The target is 2-amino-4-hydroxy-6-hydroxymethyldihydropteridine diphosphokinase from Actinomycetota.

Target sequence: MARTYLALGSNLGNRIEYLRQAVCSIPGQVRCSRVYETEPIQAPEGSGPFLNAVVGFDYAADKRALLDLVHELELQAKRERNQINGPRTLDVDVIYVEGMFSIDPLMTVPHPRCAERAFVIAPLFELDPELAGQLNRKMAEEIGLALNQQLSCPYPGVWIYSESIC

Starting minibinder sequence: GREALVEKFEELLEEFSEEEAAEQLYKYRFQTEEEDSEEAKAYRKSMTLALRLGIDPEAIVDDLLSQ

Predicted complex (target, then binder):
């Protein structure tokens, strides 16, 4: 078993419900950040704002098992809408798995792009401020100061949307 | 093979920062002196993060060899 963090994102349909359903489908004890709303960054024309959260749980330290979990979470969101072949309604990225390194394009961990995204670092900071700092010290310090001041926009383009979905 | 690459990586880590050692290991493994592609930048960043997080250099090498 290894400490695992996933970044969850949705910008289509009932965004909050997709996040809640994903959390309910993760086995075991799950810790959830608050939900953030973010402007799409370098997204195709017509992309709407994302809801983002980070979840933490213990899981098998096995790449295949994690890929199967991620795939099932994303597929479940489509089945819940009767849109199995429809557009993507939930994005799931593996941020970190304790003791794991992988440069597989299907699952790169530690995730290099997540470490540069405030909409990942802010919710991650709520669950694991030390890890957030190790992934991005400068951003985590700025976010931490803003969260300690209870600011609703802890980083440019990233706003607190709602309380934790756990 | 594996032992030589592990020894190379440990040698680089003695002389260079984590980021520089990761860059040199990538260039050595893939036999390139070209400027970094987006793919290479992502690998270098992930390796640098892994080292900061205490991932064993052998585990990094093992994954590189599986590619």
């Amino acid at each position: 078993m290894a400490r695992t963090y996933l970044a969850l994102g949705s910008n289509l349909g009932n965004r909050i419900e997709y996040l809640r359903q994903a959390v309910c489908s993760i086995p075991g004890q799950v810790r959830c950040s608050r939900v953030y709303e973010t402007e799409p960054i370098q997204a195709p024309e017509g992309s709407g704002p994302f809801l983002n959260a980070v979840v933490g749980f213990d899981y098998a330290a096995d790449k295949r098992a994690l890929l199967d979990l991620v795939h099932e979470l994303e597929l479940q969101a489509k089945r819940e809408r009767n849109q199995i072949n429809g557009p993507r309604t939930l994005d799931v990225d593996v941020i970190y798995v304790e003791g794991m390194f992988s440069i597989d394009p299907l699952m790169t961990v530690p995730h290099p792009r997540c470490a540069e995204r405030a909409f990942v670092i802010a919710p991650l900071f709520e669950l694991d401020p030390e890890l957030a700092g190790q992934l991005n010290r400068k951003m985590a310090e700025e976010i931490g100061l803003a969260l300690n001041q209870q600011l609703s926009c802890p980083y440019p383009g990233v706003w607190i949307y709602s309380e934790s979905i756990c | 093979g594996r032992e030589a690459l592990v020894e190379k990586f440990e040698e680089l880590l003695e002389e260079f920062s984590e980021e520089e050692a990761a860059e040199q290991l990538y260039k050595y493994r893939f036999q390139t002196e070209e400027e970094d592609s987006e793919e290479a930048k992502a690998y270098r960043k992930s390796m640098t993060l892994a080292l900061r997080l205490g991932i064993d250099p052998e585990a990094i090498v093992d994954d590189l060899l599986s590619q």

All structures here are computer models, and every effect on binding is predicted from them rather than measured.

## Design 1: L49F

Applied to the starting binder, which is the template until a better design replaces it, L49F is predicted to disfavor binding. Leu49, in the binder's third helix, rests against target Pro110, Ala115 and Leu135. With phenylalanine there, the binder cannot be placed reliably on the target. The rigid ring may be too bulky for a nonpolar patch that accommodates leucine, and Leu49 stays.

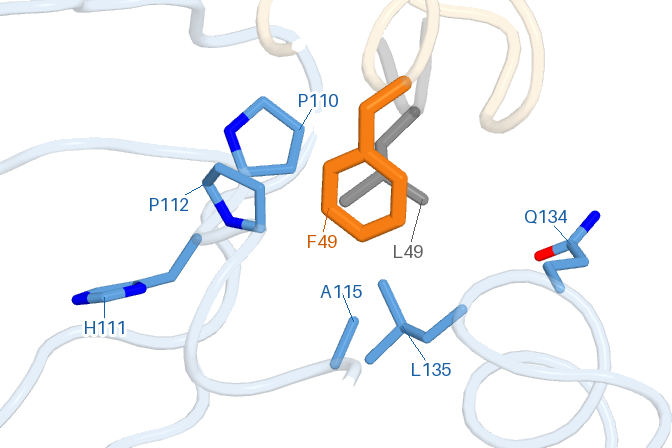
L49F near target Pro110, Ala115 and Leu135, with the old side chain gray, the new one orange and target residues blue. The close-ups each come from a single predicted structure, whose polar contacts are dashed; some don't hold up in repeat predictions, and the text doesn't count them.

## Design 2: D63N

D63N registers as possibly neutral for predicted affinity. Asp63, in the binder's fourth helix, touches target Phe101 and Ser102 and hydrogen-bonds to the backbone of Ile103. The similarly shaped asparagine keeps these contacts and adds a hydrogen bond to the Phe101 backbone, but binder Leu64 loses touch with target Ile103. Gain and loss may cancel, and the template is unchanged.

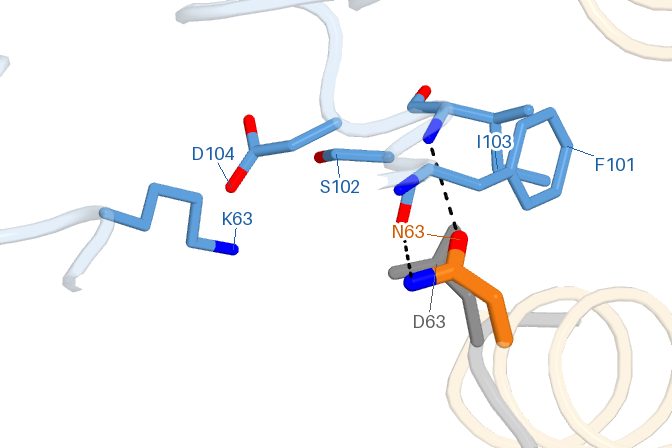
D63N beside target Phe101, Ser102 and Ile103.

## Design 3: A42Q

A42Q probably leaves the modelled binder holding the target about as tightly. Binder Ala42 only grazes target Pro112, whereas the longer glutamine lies against it. Binder Lys45 also gains a salt bridge to target Glu116, and binder Leu53 reaches target Leu131. The added contacts bring no clear benefit, so Ala42 stays.

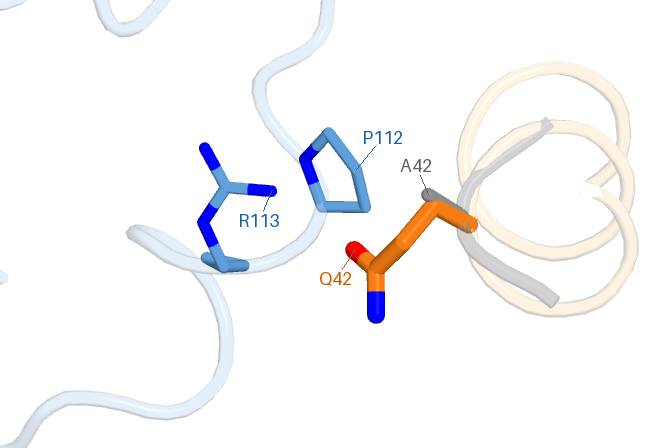
A42Q near target Pro112 and Arg113.

## Design 4: K45P, L49V and L64F

Applied together to the template, K45P, L49V and L64F are predicted to disfavor binding strongly. Binder Lys45 originally meets target Pro112, while the leucines at 49 and 64 meet the target's Pro110 patch and Ile103, respectively. The variant yields no dependable complex. Proline is a plausible culprit because it disrupts helical hydrogen bonding, but the mutations cannot be judged separately, and none is kept.

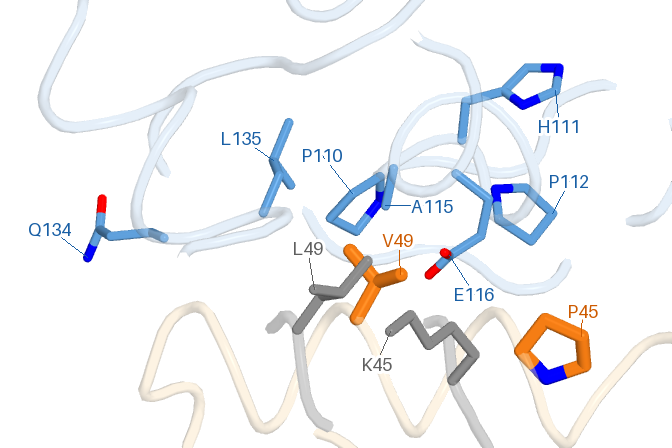
L49V and K45P near target Pro110, Pro112, Glu116 and Leu135.

## Design 5: K45R, R52Y and L53A

For K45R, R52Y and L53A, the prediction signals a possible affinity gain. Binder Arg45 retains the contact with target Pro112, and its positive guanidinium group forms a salt bridge with Glu116. Binder Tyr52 only brushes target Gln134, where arginine brushed both Gln134 and Leu135. The small Ala53 keeps leucine's contact with target Tyr96 but gives up Pro110 and Gln134.

Elsewhere, binder Ile55 gains target Pro110 and binder Tyr43 gains target Phe101, while binder Leu64 loses target Ile103. Either the charge pair or the repacking could be responsible. All three mutations enter the template.

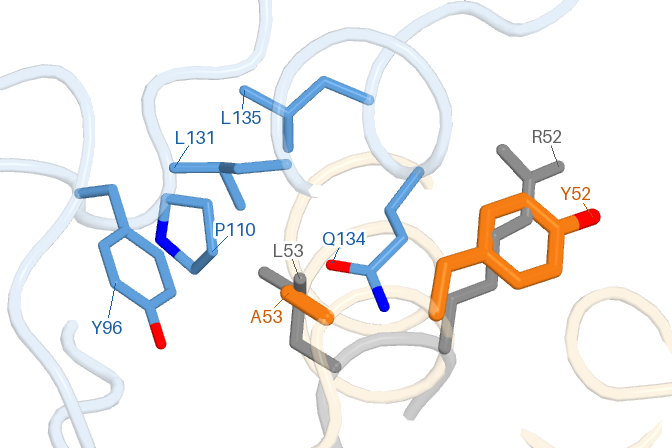
L53A and R52Y near target Tyr96, Pro110 and Gln134.

## Design 6: R45Y, I55V and I60M

R45Y, I55V and I60M probably leave the binder much less tightly bound in the prediction. Tyrosine lacks the charge behind the salt bridge to target Glu116. Valine shortens binder Ile55, a loop residue lying against target Gly99, Met100 and Pro110, and flexible methionine replaces binder Ile60 against target Phe101. No trustworthy structure emerges to show which change matters, and all are discarded.

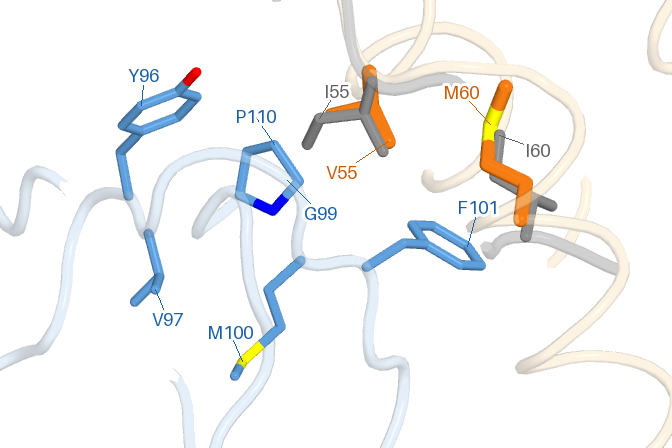
I55V and I60M near target Gly99, Met100, Phe101 and Pro110.

## Design 7: S46E

Introduced into the template, S46E strongly disfavors computed binding. Binder Ser46 hydrogen-bonds to the backbone of target Pro110. Glutamate is longer and, when charged, cannot donate a hydrogen bond from its side chain, so it probably suits this close approach poorly. Its own contacts remain uncertain, and serine is retained.

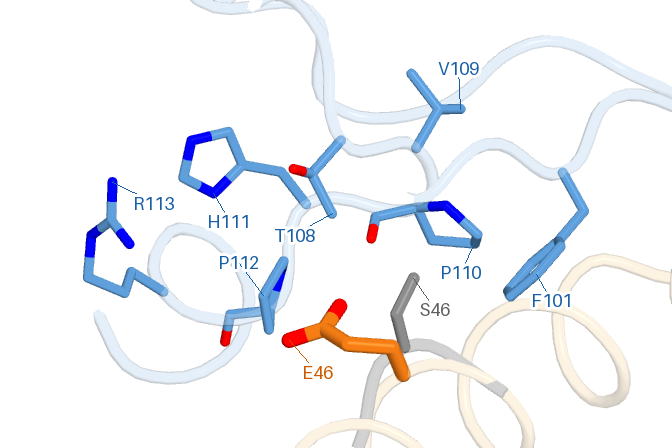
S46E, laid onto the template's pose, near target Val109, Pro110 and Pro112.

## Design 8: I60L

I60L is flagged for a possible loss of predicted affinity. Both isomers contact target Phe101, but with leucine the binder's terminal Gln67 no longer meets target Ile103. Moving the side-chain branch may shift how the fourth helix sits, even though hydrophobicity is conserved. Ile60 stays.

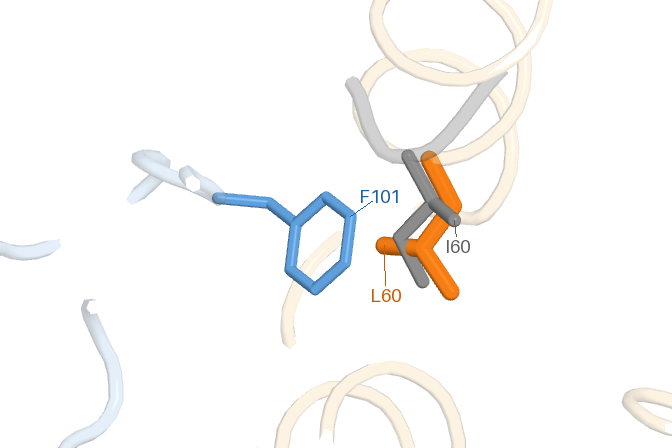
I60L beside target Phe101.

## Design 9: S46G, Y52F and D63N

S46G, Y52F and D63N are expected to leave the binder holding the target far less tightly. The model settles on no reliable arrangement. D63N was about neutral in the starting binder, and binder Tyr52 scarcely reaches target Gln134, so suspicion falls on S46G. Glycine removes the hydroxyl beside the target's Pro110 backbone and tends to destabilize helices, although this design does not isolate its effect. The template stands.

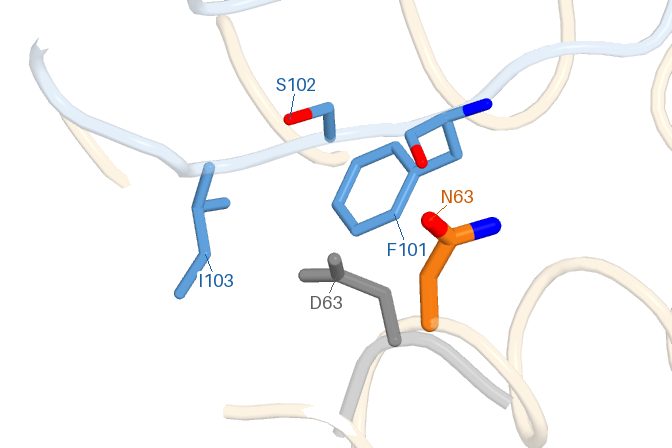
D63N, laid onto the template's pose, near target Phe101, Ser102 and Ile103.

## Design 10: R29M

Applied to the template, R29M is predicted to favor binding strongly. Position 29 lies in the binder's second helix, and neither residue makes a persistent target contact. The differences appear elsewhere: binder Ser46 adds a hydrogen bond to the backbone of target Val109, binder Ala42 settles against target Pro112, and target Phe101 gains binder Leu64 while losing binder Tyr43. Methionine may improve the binder's internal packing and thereby reposition the interface helices, though the contacts do not establish this. Met29 joins the template.

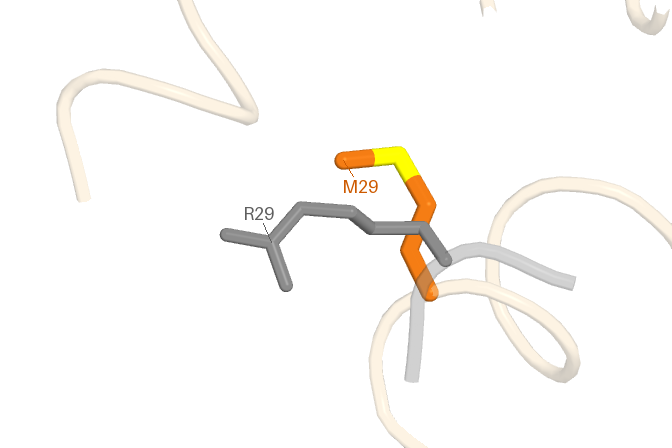
R29M, with no target residue close enough to be drawn.

## Design 11: Y52A

For Y52A, the calculation points to a possible large loss of affinity. Tyrosine and alanine alike only skim target Gln134, so the local contact explains little. However, binder Ser46 loses its hydrogen bonds to target Val109 and Pro110 and instead touches Phe101, while binder Ala42 loses its packing against target Pro112. The third helix appears to shift in this setting, and Tyr52 is kept.

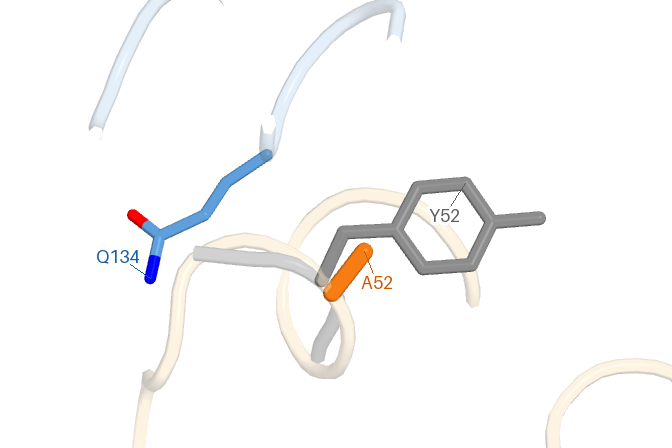
Y52A beside target Gln134.

## Design 12: S46A

S46A probably leaves the modelled binder attached much more weakly. Without the hydroxyl, binder position 46 loses its hydrogen bonds to the backbone of target Val109 and Pro110 and merely grazes Phe101. The packing of binder Ala42 against target Pro112 also goes. Because alanine is small and favors helices, this result implicates the hydrogen bonds more directly than glutamate or glycine could. Ser46 remains.

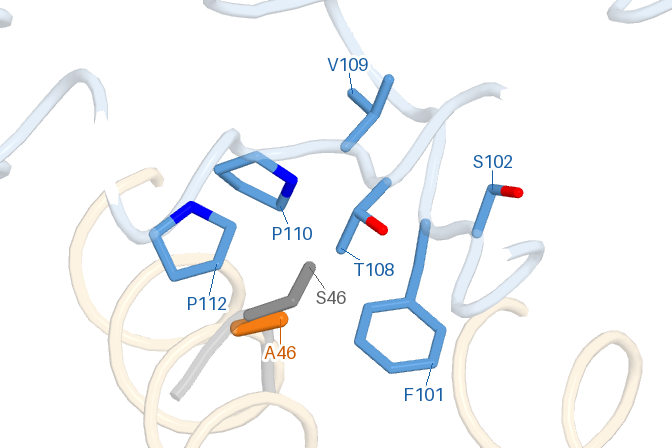
S46A near target Phe101, Val109 and Pro110.

## Design 13: Y43N

Made in the template, Y43N favors predicted binding. Binder Tyr43 lies against target Ile103 and hydrogen-bonds to its backbone, whereas asparagine keeps only the packing. A smaller polar residue may be easier to accommodate here, but the contacts do not account for the gain. Asn43 is carried forward.

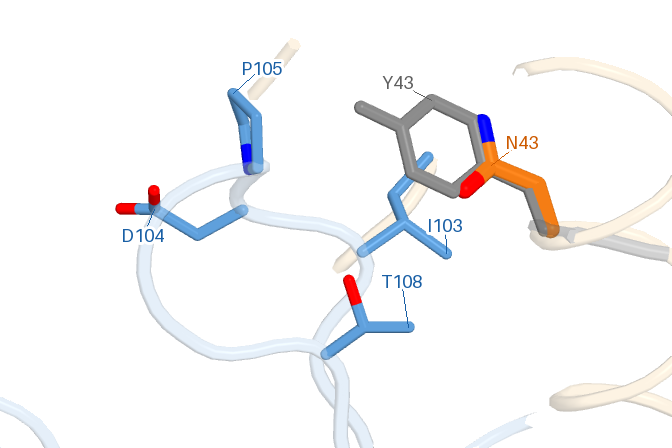
Y43N near target Ile103, Asp104, Pro105 and Thr108.

## Design 14: A50S

A50S is flagged for a possible steep fall in computed affinity. The methyl group of binder Ala50 nestles against target Phe101 and Pro110. Serine would bring a hydroxyl between these nonpolar rings, perhaps with no partner to replace the water it sheds. No convincing complex is obtained, and alanine stays.

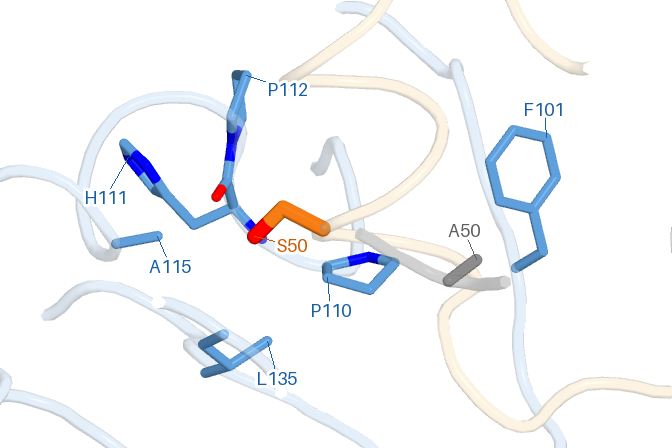
A50S, laid onto the template's pose, near target Phe101 and Pro110.

## Design 15: Y52A

In the template that now carries Asn43, Y52A probably leaves predicted binding about as tight. Either residue again makes only glancing contact with target Gln134. This time binder Ser46 loses its hydrogen bond to target Val109 but keeps the one to Pro110, which may explain the contrast with design 11. The cost of a mutation can thus depend on the surrounding sequence. With no gain, the template keeps Tyr52.

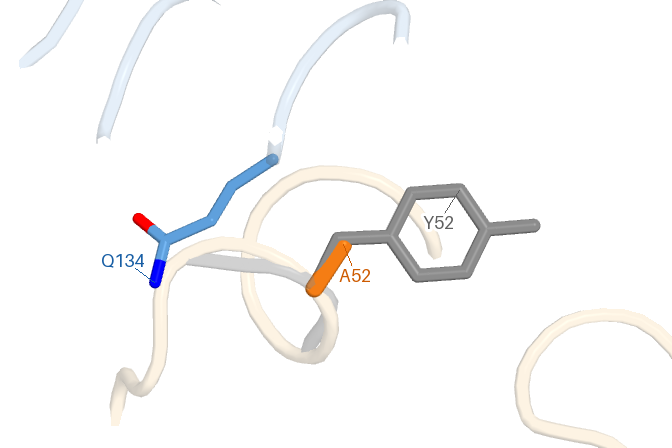
Y52A next to target Gln134.

## Design 16: Q67I

Applied to the template, Q67I is predicted to disfavor binding. Both side chains at the binder's C terminus touch target Ile103, so the contacts offer no explanation. A polar residue may simply suit a chain end better, and Gln67 is retained.

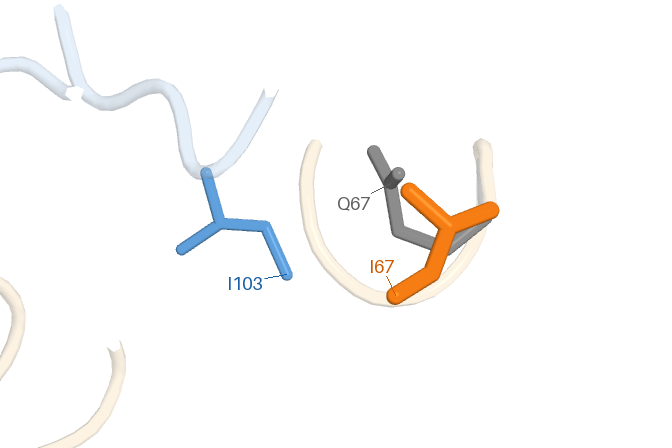
Q67I beside target Ile103.

## The final design

The best binder overall is design 13, which carries R29M, Y43N, K45R, R52Y and L53A. Its interface is modelled with confidence, and it is predicted to bind far better than the starting binder.

Final sequence: GREALVEKFEELLEEFSEEEAAEQLYKYMFQTEEEDSEEAKANRRSMTLALYAGIDPEAIVDDLLSQ

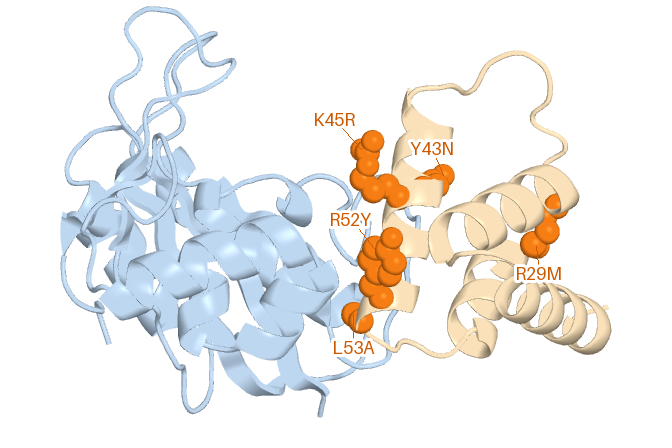
The final complex, with the target pale blue, the binder pale orange and side chains that differ from the start as orange spheres.

## What the target wants

The predictions favor a binder whose third helix lies close along target Val109 to Pro112. Binder position 46 needs a small hydrogen-bonding side chain, with serine preferred over alanine and glutamate. Around it, the favored residues are nonpolar and closely fitted: binder Ala50 against target Phe101 and Pro110, and binder Leu49 against target Pro110, Pro112, Ala115 and Leu135. Binder Arg45 pairs with target Glu116 and binder Ala53 meets target Tyr96, although their benefit is seen only jointly with Tyr52.

The rest of the interface centers on target Phe101, covered by the binder's hydrophobic Met47, Ile60 and Leu64, with binder Ile55 against nearby target Gly99 and Pro110. Around target Ile103, the models favor the binder's polar Asn43 and Gln67, and either aspartate or asparagine at 63 can hydrogen-bond to the target backbone. Away from the interface, methionine is preferred to arginine at binder position 29.

The predictions argue against an aromatic ring at binder position 49, a hydroxyl at 50, leucine at 60, isoleucine at 67 and, probably, proline within the third helix. Above all, they argue against changes that break the hydrogen bond between binder Ser46 and the backbone of target Pro110.